Mutations in a nanobody against a Mesorhizobium ephedrae toxin

A helical methionine, enclosed by nonpolar side chains of the starting nanobody, is the most distinctive residue of this site. The target is the cytotoxic translational repressor of a toxin-antitoxin stability system from Mesorhizobium ephedrae, possibly one domain of it. Nothing here has been assayed: the structures and all effects on binding are a model's predictions.

Target sequence: MKEIAYSKAALKALMRMPANTAALIRSKIEQYAREPETLANNVKTLAGMDGVLRLRVGDWRVVFTETGDVVAIIRVAPRGGAYE

Starting nanobody: EVQLQASGGGLVQAGGSLRLSCAASGRTDNLAVMAWFRQAPGKEREFVTAIFLNDGDTSYTDSVKGRFTISRDNAKNTVYLEMNSLKPEDTAVYYCATIRLTSGSGRGSGTMHTYWGQGTQVTVSS

Predicted structure:
């Protein structure tokens, strides 16, 4: 299971959303770090951004990088808002 | 297993000031953030402000910038919310919250836990 690191931006976003939504997003991030193959259909590389991935959780997108044993959570944003 | 105690609420006239405090106890290792939220009657709980405990960086919702200040006392795992120039729209139950990040039982694991305190009522009369 890979280590998870949260950016300040990701923590700010998780604090600002409804608690049940934040809990679901956290559980999916942890699932990915443990068993990435179970979420393969929800993960894509961001266009034009080598090494940057996004995980889909309902209407939300988790932007992250994955290097060695670390899943680094960069941003959590609603659909359409995550890629700048 | 983190307990949060919020205090300092009360009734104040518009333009007045209050200072809230939130003390964390229990398993306070690896607290990453301490934050204030508020919930007005009939509305959803909303983010007010947060402080990152590692470096003291702060974040504020737009409606309180310039009026509210969050600060911390690292020796006591306590944060304060100084509220100035209070408006009737600030009337709400104020909740403190914290995010604790645990290290996992090995490489590549970690768990994020959010803990909530009981609220303290702030009422701003016109």
């Amino acid at each position: 299971m890979k280590e998870i690191a949260y950016s300040k931006a990701a923590l700010k976003a998780l604090m600002r959303m409804p608690a049940n939504t934040a809990a679901l997003i956290r559980s999916k991030i942890e699932q990915y770090a443990r068993e990435p193959e179970t979420l393969a259909n929800n993960v894509k590389t961001l266009a034009g951004m080598d090494g940057v991935l996004r995980l889909r959780v309902g209407d939300w997108r988790v932007v992250f990088t994955e290097t060695g044993d670390v899943v680094a959570i960069i941003r959590v944003a609603p659909r359409g808002g995550a890629y700048e | 297993e983190v307990q949060l105690q919020a205090s300092g609420g009360g009734l104040v006239q518009a333009g007045g000031s209050l200072r809230l405090s939130c003390a964390a106890s229990g398993r306070t290792d690896n607290l990453a953030v301490m934050a204030w939220f508020r919930q007005a009657p009939g509305k959803e709980r909303e983010f007010v402000t947060a402080i990152f405990l590692n470096d003291g960086d702060t974040s504020y919702t737009d409606s309180v910038k310039g009026r509210f200040t969050i600060s911390r006392d690292n020796a006591k795992n306590t944060v304060y919310l100084e509220m100035n120039s209070l408006k009737p729209e600030d009337t709400a139950v104020y909740y403190c919250a914290t995010i604790r990040l645990t290290s996992g039982s090995g490489r590549g694991s970690g768990t994020m836990h959010t803990y909530w305190g009981q609220g303290t009522q702030v009422t701003v009369s016109s």

Numbering runs sequentially along each chain and follows no antibody scheme. The methionine is target M15, initially surrounded by binder V33, F37, F47, A50 and I99. CDR2 faces the target's K8, L11, K12 and R16, while CDR3 reaches its Y6, L11, L14, R26 and D69. All mutations are in the binder. Each variant is made from and compared with the template, the leading design at that point.

Variant 1. Changing D to Y at position 57, in CDR2, is predicted to diminish binding greatly. The aspartate forms a salt bridge with target K8, which a neutral ring cannot reproduce. The variant cannot be placed reliably on the target, so the lost charge pair is only a likely cause. The starting design remains the template.

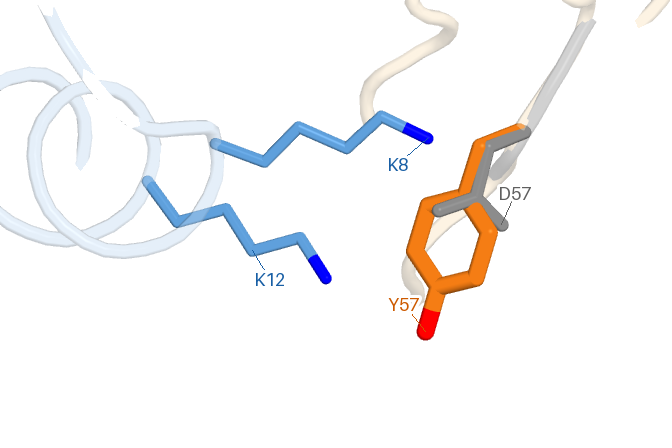
D to Y at position 57, laid onto the template's pose near target K8 and K12, with the old side chain gray, the new one orange and target residues blue. These views use one predicted model apiece and draw its polar contacts as dashes; the text goes by what most predictions agree on, which may be fewer bonds.

Variant 2. With S to K at position 59 in CDR2 and G to V at position 110 in CDR3, the design comes out far behind in the prediction. Binder S59 rests against target K12 and hydrogen-bonds to R16, while binder G110 only grazes target I4 and E30. No dependable binding geometry emerges. A lysine could be repelled by the basic helix, or a valine could crowd the loop, but the effects cannot be separated. Both mutations are dropped.

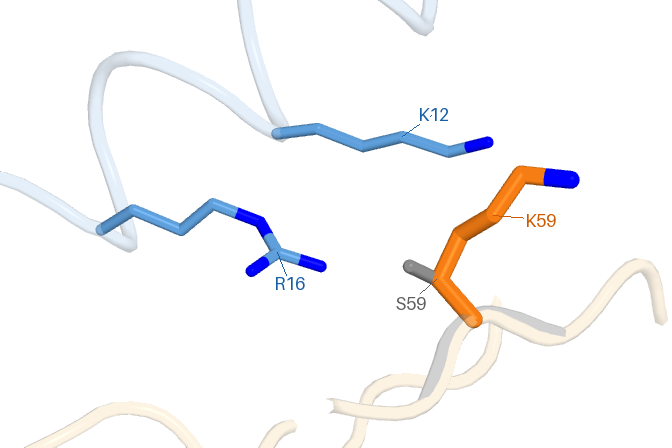
S to K at position 59, laid onto the template's pose beside target K12 and R16.

Variant 3. G to Y at position 108, in CDR3, is predicted to boost binding greatly. The glycine merely brushes target M1, whereas the tyrosine lies against target K8 and L11 and forms a main-chain hydrogen bond with Y6. Binder S105 and S109 gain contacts with target E3, although binder S59 leaves target K12. The ring probably anchors the loop by covering the leucine and the lysine's hydrocarbon stem. This variant becomes the template.

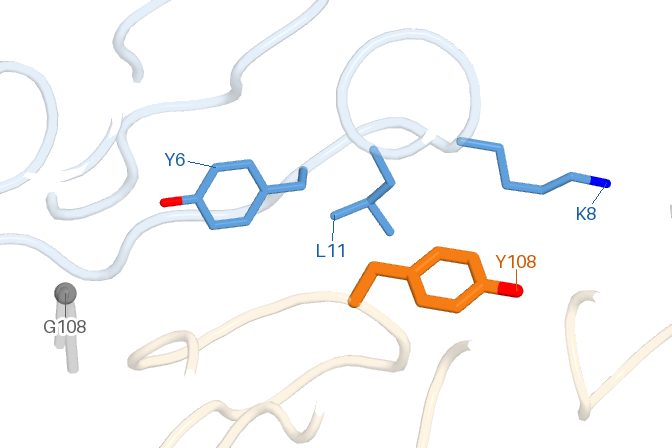
G to Y at position 108 with target Y6, K8 and L11, the old binder laid onto the new pose.

Variant 4. For G to F at position 110, predicted binding is sharply reduced. The main-chain hydrogen bond that this position now makes with target I4 survives, and binder F52 gains contact with target M15. However, binder L101 leaves target Y6, and binder S105 loses its hydrogen bonds to target E3. A bulky side chain seems to disturb the loop's fit along the strand. Glycine is kept.

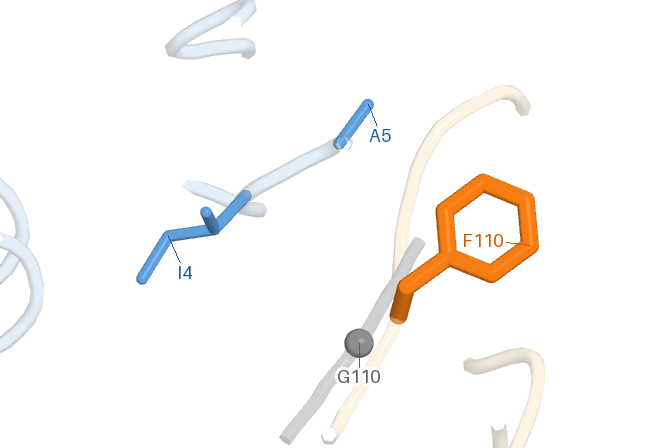
G to F at position 110, beside target I4 and A5.

Variant 5. Combining Y to G at position 108 with S to G at position 109 puts the design far behind in the prediction. Position 108 gives up target K8 and L11, and its main-chain bond moves from target Y6 to E3. Position 109 loses its hold on target E3 and A5, and the bond between binder G110 and target I4 disappears. The glycine-rich loop appears to slip along the strand. Neither mutation is retained.

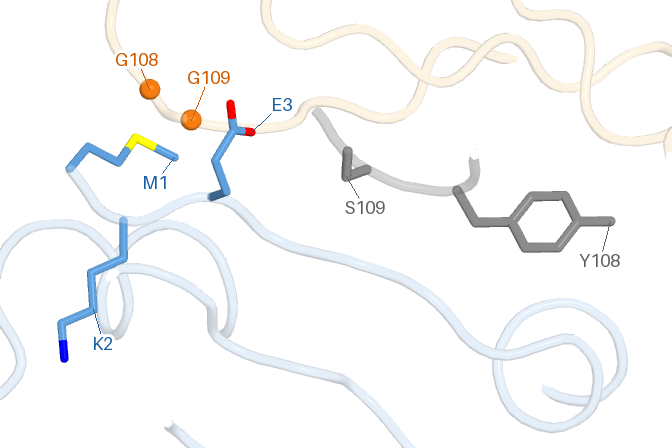
Y to G at position 108 and S to G at position 109 near target M1, K2 and E3, the old binder laid onto the new pose.

Variant 6. M to L at position 112, in CDR3, leaves predicted binding essentially unchanged. Both side chains sit against target Y6 and R26, suggesting that either medium-sized nonpolar residue can fill this space. The template keeps its methionine.

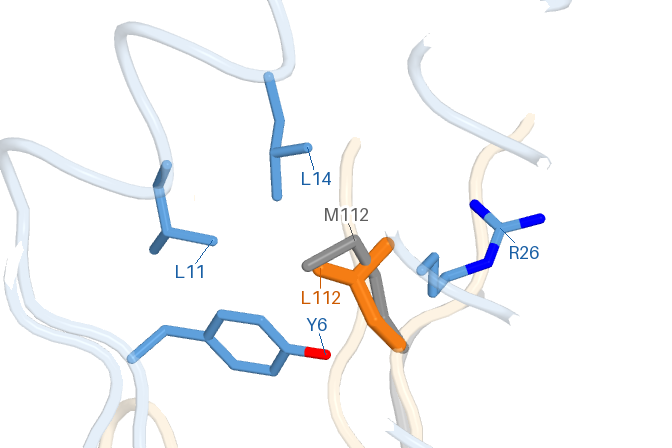
M to L at position 112, among target Y6, L11, L14 and R26.

Variant 7. Two CDR3 mutations, G to R at position 104 and R to F at position 107, together improve predicted binding. Binder R104 forms a salt bridge with target E3, which the glycine only skims. Binder F107 replaces an arginine with no lasting partner and settles against target A5, Y6, S7, A72 and I74, a largely nonpolar patch suited to a ring. Binder L101 gains target L11 and binder S59 regains target K12, while binder S105 releases target E3 and binder S109 draws away from target A5. Either mutation could account for the gain, and both enter the template.

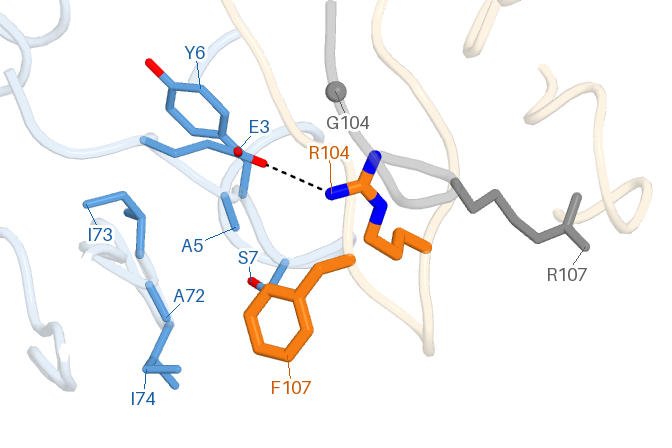
G to R at position 104 and R to F at position 107 with target E3, A5, Y6, S7, A72 and I74, the old binder laid onto the new pose.

Variant 8. Substituting D to Y at position 55, in CDR2, is predicted to diminish binding. The aspartate's salt bridge with target K8 is lost, and the tyrosine finds no consistent partner. Neighboring binder D57 also loses a salt bridge with target K12. These lysines appear to favor acidic partners, and D55 stays.

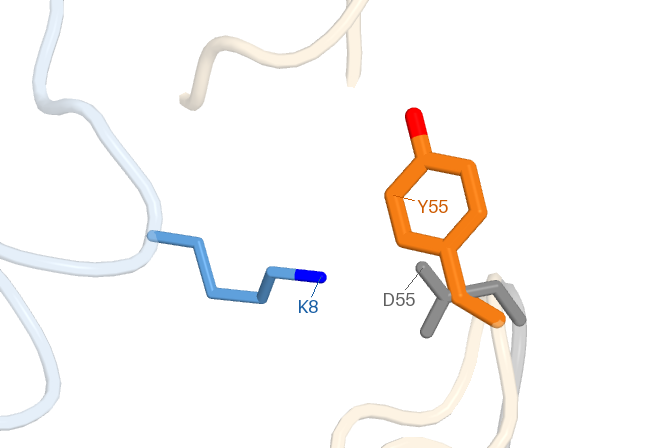
D to Y at position 55, near target K8.

Variant 9. When A to D at position 50 in CDR2 accompanies Y to G at position 108, predicted binding is greatly reduced. Binder D50 trades the alanine's contact with target M15 for a salt bridge with R16. Binder G108 keeps the main-chain bond to target Y6 but no longer covers K8 and L11. Binder F47 also leaves target M15, and binder D57 loses its bridge to target K12. The new charge pair and a few other new contacts apparently cannot offset the lost packing, though each mutation's share is unknown. Both are discarded.

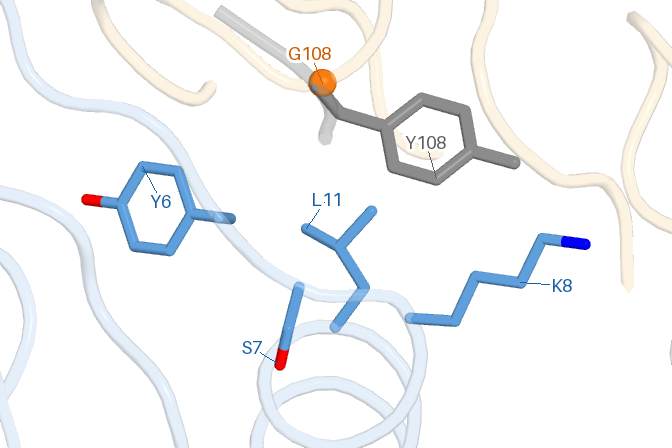
Y to G at position 108, beside target Y6, S7, K8 and L11.

Variant 10. F to M at position 52 in CDR2, paired with G to P at position 110, is predicted to diminish binding severely. In the template, binder F52 spans target K8, L11 and K12, and binder G110 bonds to the main chain of target I4. The variant's placement is too uncertain to assign contacts. Methionine lacks the broad ring, and proline restricts the backbone and has no amide hydrogen, so either could be responsible. The template stands.

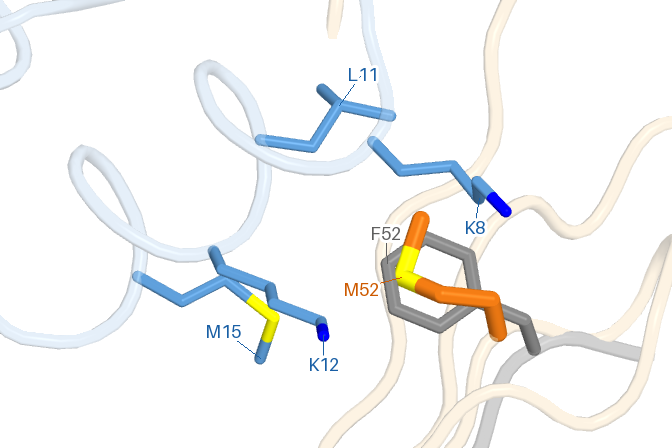
F to M at position 52, with target K8, L11, K12 and M15.

Variant 11. The design carrying F to L at position 52 and S to N at position 109 comes out far behind in the prediction. Binder L52 retains target K8 but not L11 or K12, while binder N109 presses on target A5, which the serine only grazes. Binder Y108 and M112 gain contacts, but binder A50, S59 and L101 lose theirs with target M15, K12 and L11, respectively. The smaller side chain may loosen the grip on the helix, although the asparagine could contribute. Neither is carried forward.

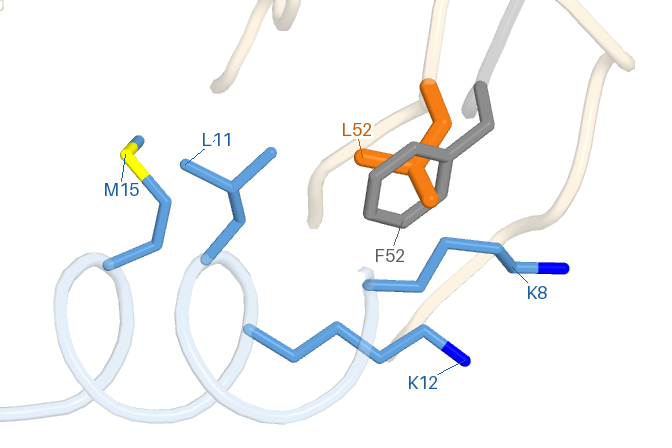
F to L at position 52, facing target K8, L11, K12 and M15.

Variant 12. With Y to D at position 108, predicted binding is strongly reduced. The main-chain bond to target Y6 persists, but the aspartate neither covers target K8 and L11 nor forms a salt bridge with the lysine. Binder S109 gains target A5, while binder F107 loses target A5, Y6 and S7. The tyrosine, which is kept, thus seems to supply nonpolar surface and support the adjacent ring.

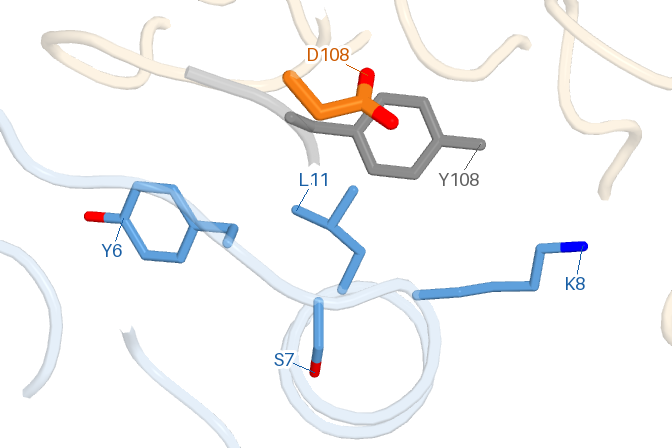
Y to D at position 108, beside target Y6, S7, K8 and L11.

Variant 13. F to K at position 107 together with S to Q at position 109 is predicted to diminish binding. The lysine only brushes target Y6, vacating the patch that the phenylalanine fills. The glutamine adds packing against target E3 and A5, but binder R104 loses its salt bridge with target E3. A charged side chain probably suits the patch poorly, though this pair does not isolate the effect. Both mutations are set aside.

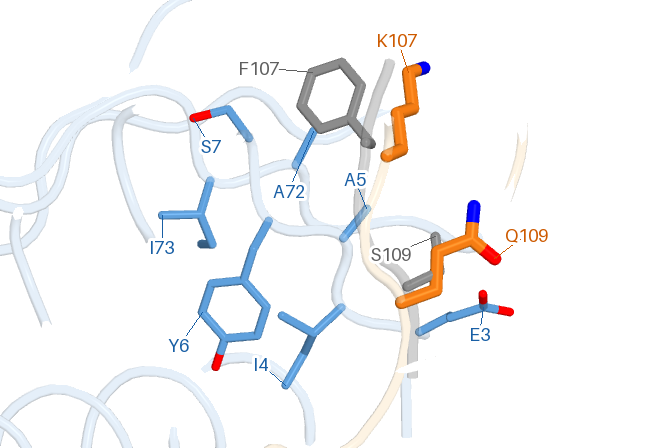
F to K at position 107 and S to Q at position 109, near target E3, A5, Y6, S7 and A72.

Variant 14. T to Y at position 114, in CDR3, comes out ahead in the prediction. The threonine skims target R26, and the tyrosine lies only loosely near target L14, M15 and R26, so its own contacts do not explain the result. Elsewhere, binder M112 gains packing against target L11 and L14, and framework residue D62 forms a salt bridge with target R16. The benefit may therefore be indirect. This variant becomes the template.

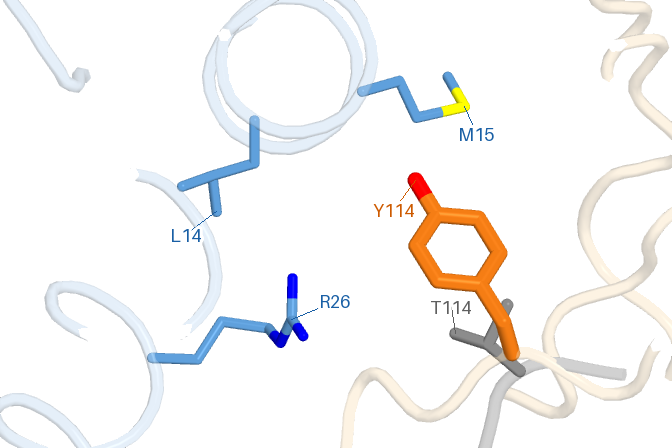
T to Y at position 114, near target L14, M15 and R26.

Variant 15. For L to I at position 101, in CDR3, predicted binding is reduced. The leucine contacts target L11, whereas the isoleucine meets target Y6 instead. Binder D62 loses its bridge to target R16, and binder F107 and S109 lose packing with target A72 and E3, respectively. The two side chains are isomers, so branching near the backbone probably alters the fit. Leucine is retained.

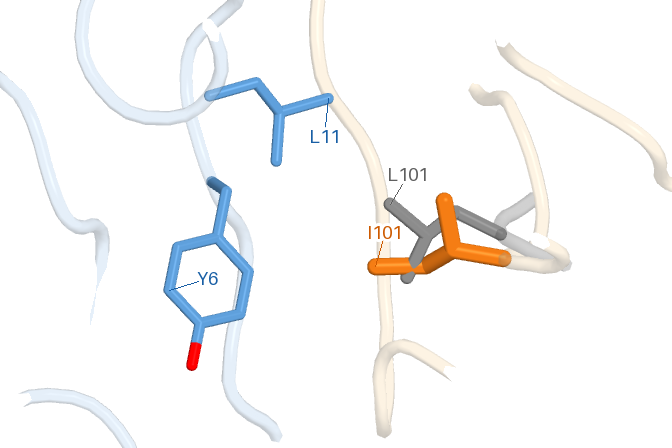
L to I at position 101, with target Y6 and L11.

Variant 16. Y to D at position 108, now on the template containing Y114, is predicted to diminish binding greatly. As in variant 12, the main-chain bond to target Y6 remains while packing against K8 and L11 disappears. Binder F107 loses target Y6 and S7, and binder L101 loses target L11. The backbone bond alone again appears insufficient, and the template is unchanged.

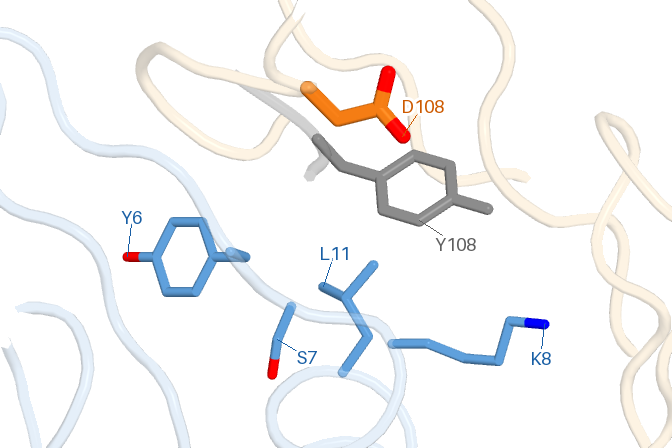
Y to D at position 108 in the Y114 template, beside target Y6, S7, K8 and L11.

The best design overall is variant 14, which carries R104, F107, Y108 and Y114. It comes out far ahead of the starting nanobody in the prediction, and its interface is modelled with confidence.

Final sequence: EVQLQASGGGLVQAGGSLRLSCAASGRTDNLAVMAWFRQAPGKEREFVTAIFLNDGDTSYTDSVKGRFTISRDNAKNTVYLEMNSLKPEDTAVYYCATIRLTSRSGFYSGTMHYYWGQGTQVTVSS

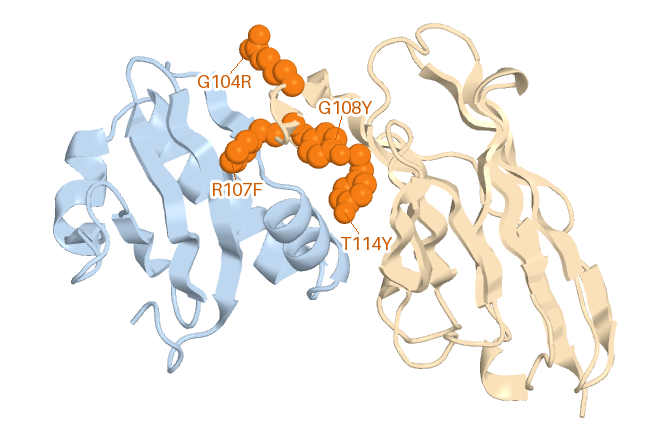
The whole final complex, with the target pale blue, the binder pale orange and side chains that differ from the start as orange spheres.

The predictions favor a binder that grips both the target's M15 helix and its N-terminal strand. On the helix, nonpolar binder residues V33, F47, A50, F52 and I99 enclose target M15. Target K8, K12 and R16 pair with aspartates at binder positions 55, 57 and 62, with S59 adding a hydrogen bond to the arginine. Tyrosine at 108 has the clearest support, covering target K8 and L11 while its backbone bonds to Y6.

Along the strand, the favored combination is phenylalanine at binder position 107 over target A5, A72 and I74, arginine at 104 opposite target E3, and glycine at 110 beside target I4. Leucine suits binder position 101, methionine or leucine serves at 112, and tyrosine helps at 114, perhaps indirectly.

The predictions disfavor tyrosine in place of binder D55 or D57, bulk at 110, isoleucine at 101, and loss of the ring at 108. Replacing binder F52 or F107, or putting a charge at 50 or 59, also looks unfavorable, though these changes appear only alongside other mutations.